# Binder design against PurS

The target is bacterial PurS, a subunit of phosphoribosylformylglycinamidine synthase.

Target sequence: MKAIVNIYLKEGVLDPQGKAVHHALQQLGFRNVEDVRVGKQIVLQLSGTMSEEEAKKEVEQMCEKLLANTVIEDYDIEIVR

Starting binder sequence: SGRLREIVRNFAIAYKKYRETGDQKEMEEGFDDLRNYAEEVGDLEILIKYAFIVPDATDEELDELIEELRN

Structure prediction before any mutation:
Amino acid sequence: MKAIVNIYLKEGVLDPQGKAVHHALQQLGFRNVEDVRVGKQIVLQLSGTMSEEEAKKEVEQMCEKLLANTVIEDYDIEIVR
Amino acid sequence: SGRLREIVRNFAIAYKKYRETGDQKEMEEGFDDLRNYAEEVGDLEILIKYAFIVPDATDEELDELIEELRN
């Protein structure tokens, strides 16, 4: 069992990594790119003894306590068998 | 250069505040200064480097960088 955690900046929050990539793409001639957002994916290998519901609750706690900065970030969690 | 060091230091300070509070005004100003400097010297690698290093750094790493770039 694994959890795929996608962590990204909240809507409307400035993303300096995305702005830097967007600017560089414009300078390189890729001018049809309207915006760039950069996020992180964290893949957790989990014990197969938990139910999917239990795993999601635990990973949500991991996100709130450590994996995400909830001041400026949102996240989504996918549990995969 | 001394200008680049000051720009990066101010961006790191502003990014710490942004990360802690969500207040992005100073961070946006610091990013703009970094971008403008990179354009002025004609070196996109400066912009990419620091726009990724600073947001990827822990608070401890930012504190170290801020101190290293002090004069």

Every structure and outcome here is a prediction, and none rests on a binding measurement.

## Contacts around target Pro16, His23 and Asn69

With M27R and E39N in binder helix 2, the first design is inferior by the score to the start, which remains the running best. Originally, Met27 lies against target Leu14 and Pro16, and Glu39 hydrogen-bonds to target His23. The variant cannot be placed reliably. A charge on that nonpolar patch or loss of the bond could be responsible.

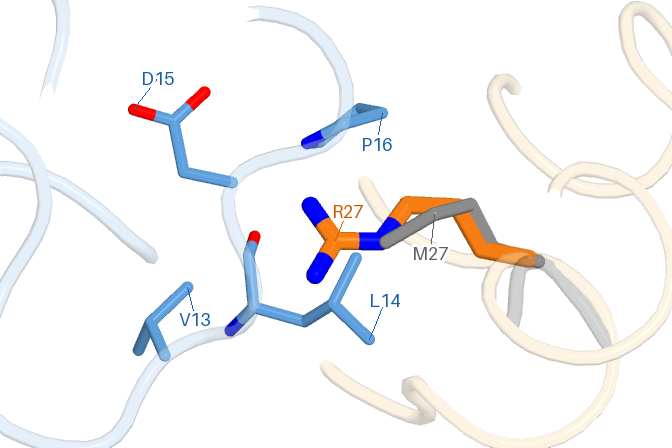
M27R, laid onto the earlier design's pose beside target Val13, Leu14, Asp15 and Pro16, with the old side chain gray, the new one orange and the target blue. The close-ups each come from a single predicted structure, whose polar contacts are dashed; a bond that most other predictions lack is treated as absent in the text.

E20D and P55D leave the score about level and are not kept. Either acid at binder position 20 grazes target Val71, and Asp55 meets target Gln17 as proline does. Gln17 trades a hydrogen bond with binder Asp56 for one with the backbone of binder Ala51, while binder Phe11 leaves target Pro16.

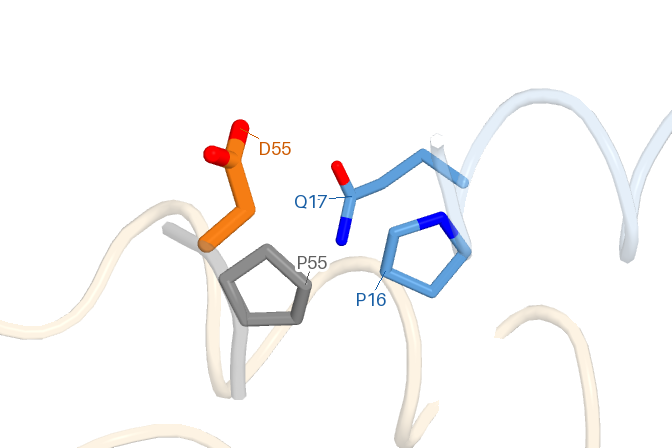
P55D beside target Pro16 and Gln17.

R19E with E39R is disfavored by the calculation, and no dependable complex emerges. In the running best, binder Arg19 bonds to target Asn69 through its backbone, and Glu39 bonds to target His23. Both mutations reverse a charge, and their effects cannot be separated.

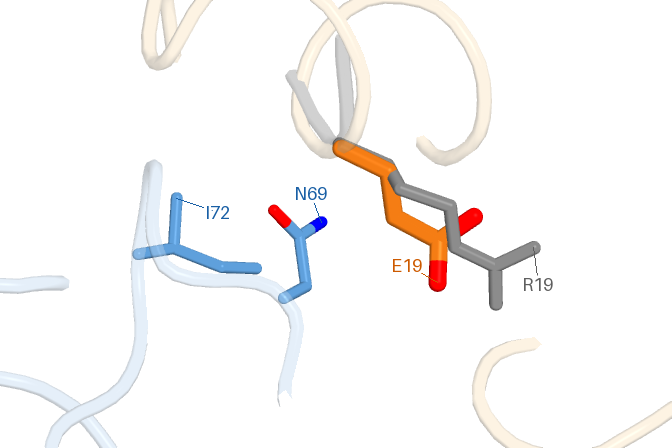
R19E near target Asn69 and Ile72.

When helix 1 takes R19V and T21E, the modelled interaction gets weaker. Binder Thr21 only brushes target Val71 beforehand, and the variant's placement is uncertain. Valine could in principle keep the backbone bond to target Asn69, but its branched side chain may suit the helix poorly.

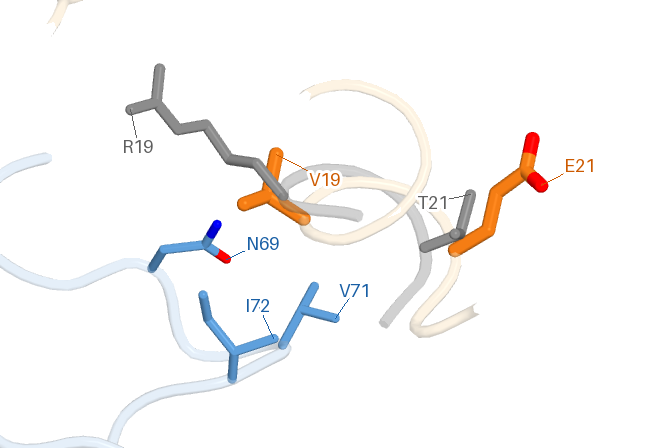
R19V and T21E with target Asn69, Val71 and Ile72.

Y15W and M27F give a design that is inferior by the score. Binder Tyr15 skims target Pro16, and Met27 covers both that proline and target Leu14. Larger rings might crowd this spot, although there is no trustworthy model of the new contacts.

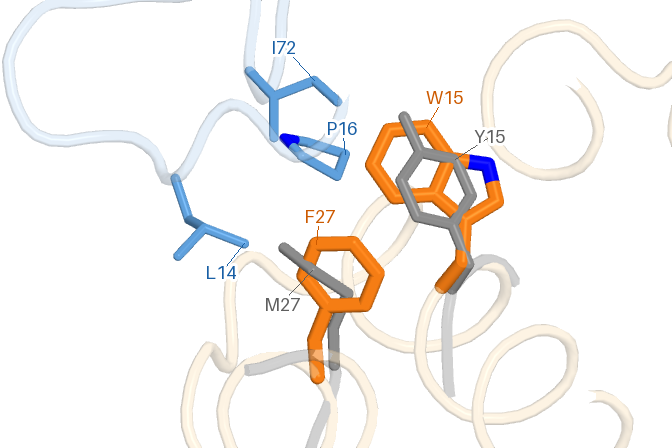
M27F and Y15W near target Leu14, Pro16 and Ile72.

Given F11Q and L44N, the calculation disfavors the design and finds no convincing binding geometry. In the running best, Phe11 of helix 1 rests on target Pro16, and Leu44 of helix 3 on target Gln27. Polar amides probably give up hydrophobic packing, at the interface or within the binder.

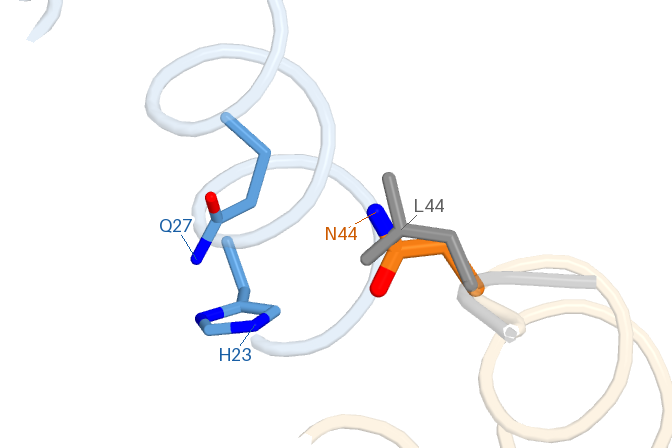
L44N beside target His23 and Gln27.

With I48L and D56F in helix 3, the modelled interaction weakens, leaving the start as the running best. Binder Ile48 contacts target Ala20 and Val21, and Asp56 hydrogen-bonds to target Gln17. A phenyl ring cannot make that bond, a plausible cost, but the variant docks too uncertainly to confirm it.

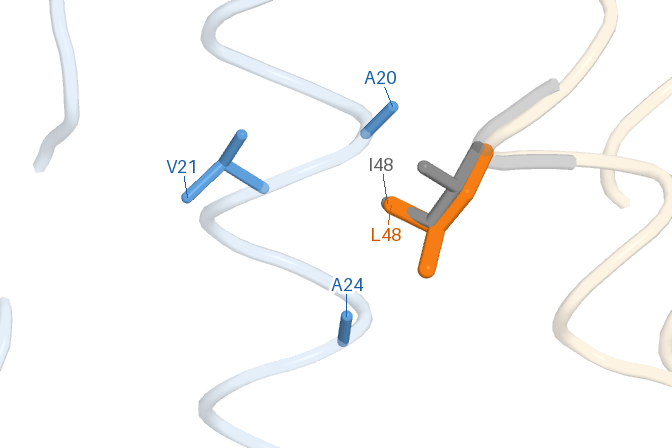
I48L facing target Ala20, Val21 and Ala24.

## The target loops at Leu14 and Asn69

Q24E and K25D, in helix 2, make no appreciable difference to the score and are set aside. Like glutamine, Glu24 touches target Leu14 and hydrogen-bonds to its backbone. Binder position 25 has no lasting target contact with either side chain.

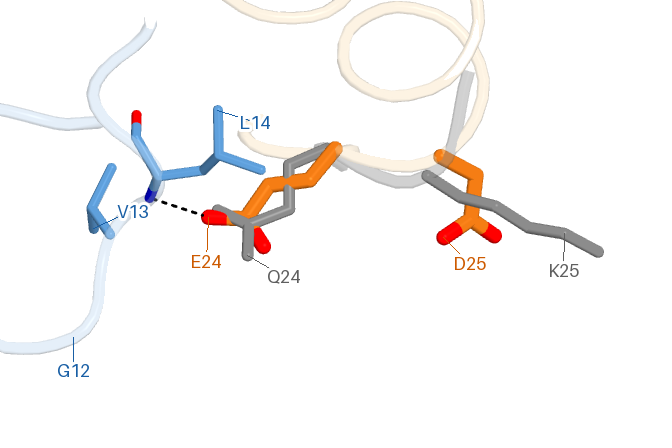
Q24E and K25D by target Gly12, Val13 and Leu14.

R19M with E28V is neither favored nor disfavored, so the running best stands. Met19 retains the bond to target Asn69, as a backbone contact allows, and Val28 still meets target Leu14. Binder Gln24 gains contacts with target Gly12 and Val13, and binder Phe31 with Leu14, but binder Tyr18 loses its bond to the Leu14 backbone.

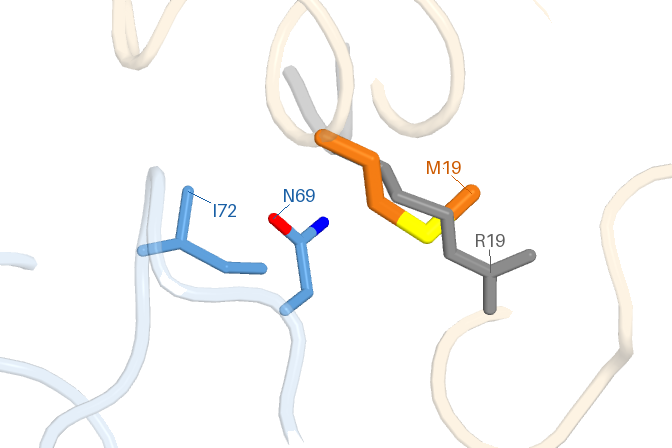
R19M next to target Asn69 and Ile72.

## The surface from target Leu14 to Ala24

R35E alone is superior by the score and becomes the running best. On helix 2, Arg35 simply leans against target His23, whereas Glu35 also hydrogen-bonds to it. Binder Leu44 reaches the same ring too. A carboxylate can accept a hydrogen bond from histidine, which likely contributes to the gain.

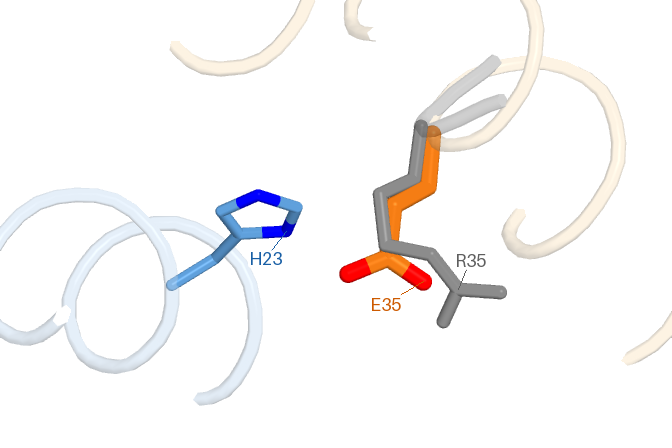
R35E beside target His23.

Adding E20R and E28V makes the modelled interaction stronger, and both carry forward. Arg20 remains marginal at target Val71, while Val28 offers target Leu14 a nonpolar partner. Binder Phe31 shifts from target Ala20 to Leu14, Ala51 meets target Pro16, and the Phe52 backbone bonds to target Gln17. The hydrogen bonds from binder Tyr18 and Glu39 disappear. Better cover of Leu14 may help, but E28V brings no gain alongside R19M, so it cannot take sole credit.

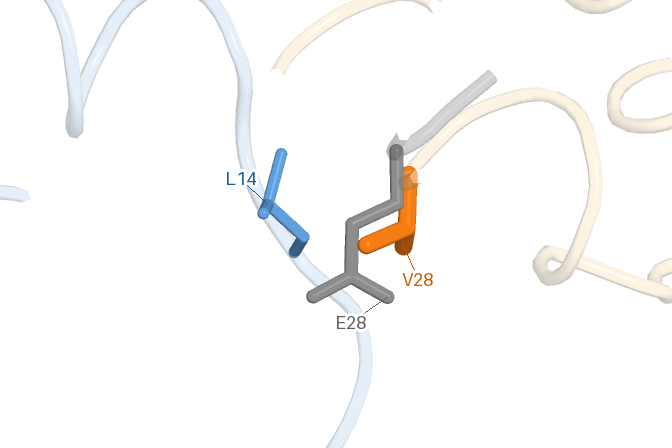
E28V against target Leu14.

E35F and I48L together are favored by the calculation and form the new running best. Phe35 lies against target His23 without the glutamate's hydrogen bond, and binder Glu39 regains its own bond to that ring. Leu48 settles onto target Ala20 and Ala24, which Ile48 by now only skims, while binder Leu44 loses target His23 and Gln27. Leucine is thus acceptable here, casting suspicion on D56F in the earlier pairing.

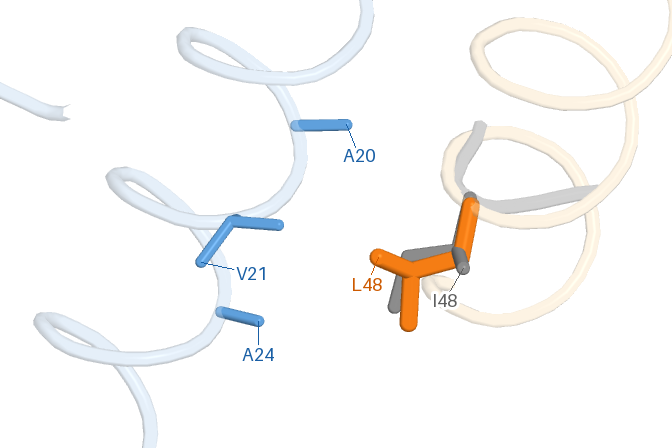
I48L opposite target Ala20, Val21 and Ala24.

## The backbone contact at target Asn69

R19Q leaves the modelled interaction essentially unchanged and is not adopted. Gln19 makes the same backbone hydrogen bond to target Asn69 as arginine, suggesting that the positive charge is dispensable.

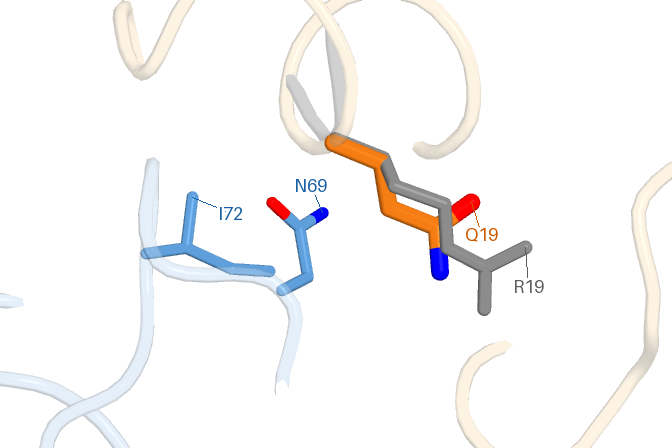
R19Q near target Asn69 and Ile72.

## Around target His23

F35H is inferior by the score, so Phe35 stays. Binder His35 keeps the contact with target His23 and adds a hydrogen bond, but binder Glu39 loses its bond there. Histidine may compete with Glu39, whereas phenylalanine supplies packing and leaves the target ring free to bond.

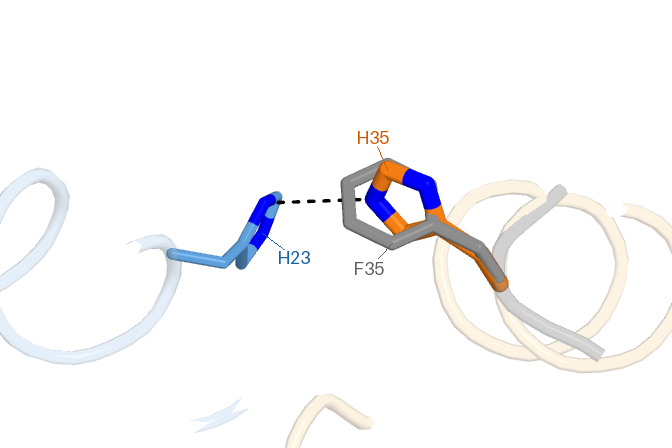
F35H alongside target His23.

After L47V in helix 3, the modelled interaction gets weaker, and leucine is retained. Leu47 spans target Ala20 and His23, but the shorter valine reaches only Ala20. Binder Leu44 picks up His23, yet the Glu39 bond is lost. Reach seems to matter, and valine's lower helix propensity may add to the cost.

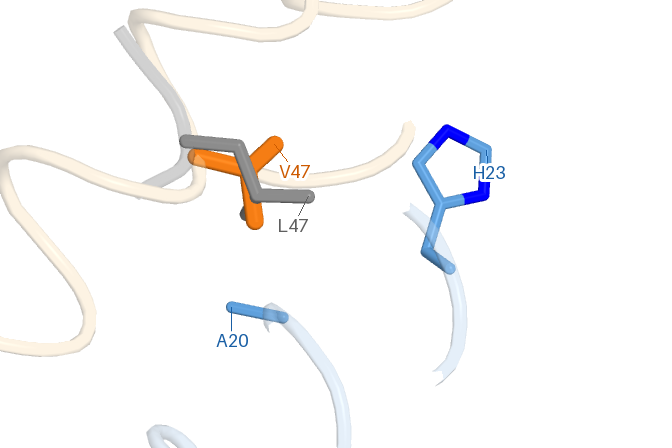
L47V with target Ala20 and His23.

L44I with R70P scores about the same as the running best and does not replace it. Ile44 keeps leucine's contact with target Ala24 and adds His23. Binder position 70 sits in a loop and makes no steady target contact before or after.

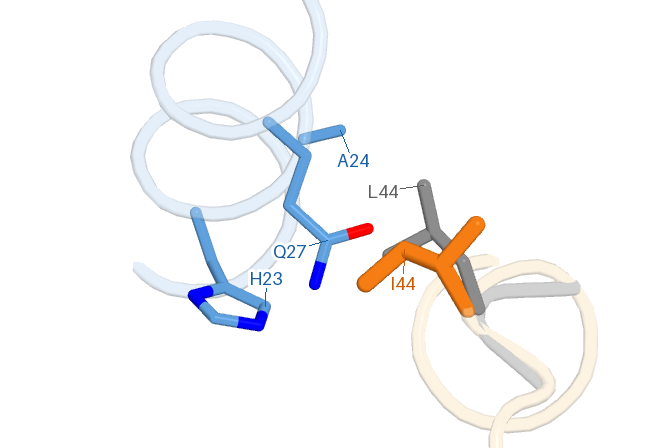
L44I beside target His23, Ala24 and Gln27.

## The patch at target Val13 and Ile72

Y18L with L44I is far superior by the score, and both mutations are kept. In helix 1, Tyr18 contacts only target Ile72, whereas Leu18 lies against both Val13 and Ile72. Ile44 extends from target Ala24 to His23 and Gln27. Since L44I changes little alongside R70P, a better aliphatic fit at position 18 is the likelier cause, though neither mutation is tested alone.

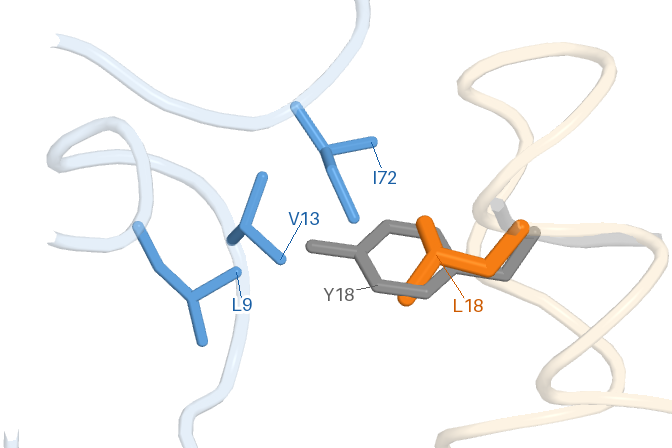
Y18L among target Leu9, Val13 and Ile72.

## The interface as a whole

The best design overall carries Y18L, E20R, E28V, R35F, L44I and I48L. The calculation favors it over the start by a large margin and predicts its interface with confidence.

Final sequence: SGRLREIVRNFAIAYKKLRRTGDQKEMVEGFDDLFNYAEEVGDIEILLKYAFIVPDATDEELDELIEELRN

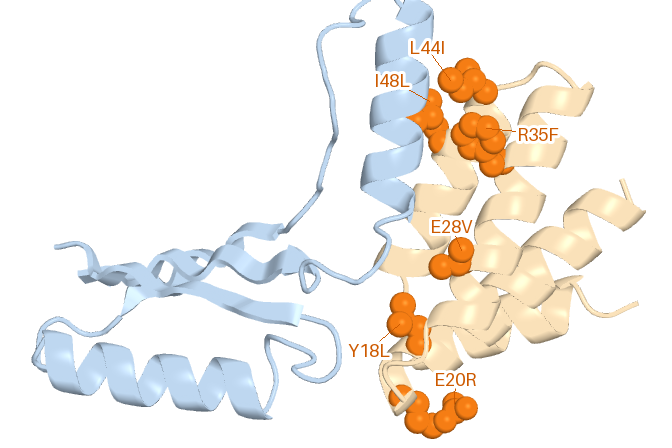
The whole final complex, with the target pale blue, the binder pale orange and side chains that differ from the start as orange spheres.

The predictions favor a largely nonpolar face spread over three binder helices. Leu18 covers target Val13 and Ile72, while binder Phe11, Met27, Val28 and Phe31 surround target Leu14 and Pro16. Along the target helix from Ala20 to Gln27, the preferred binder residues are aliphatic Ile44, Leu47 and Leu48, with aromatic Phe35 against target His23 and Phe52 against target Val21.

Modelled hydrogen bonds border this face. Binder Gln24 engages the backbone of target Gly12 and Leu14, Glu39 engages target His23, and Asp56 and the Phe52 backbone engage target Gln17. Binder position 19 reaches target Asn69 through its backbone and accepts glutamine as readily as arginine.

The clearest things to avoid in the binder are histidine at 35 and valine at 47, each disfavored on its own. Paired mutations warn less directly against polar or charged replacements at 11, 27 and 44, bulkier rings at 15 and 27, glutamate or valine at 19, glutamate at 21, and removal of the acids at 39 and 56.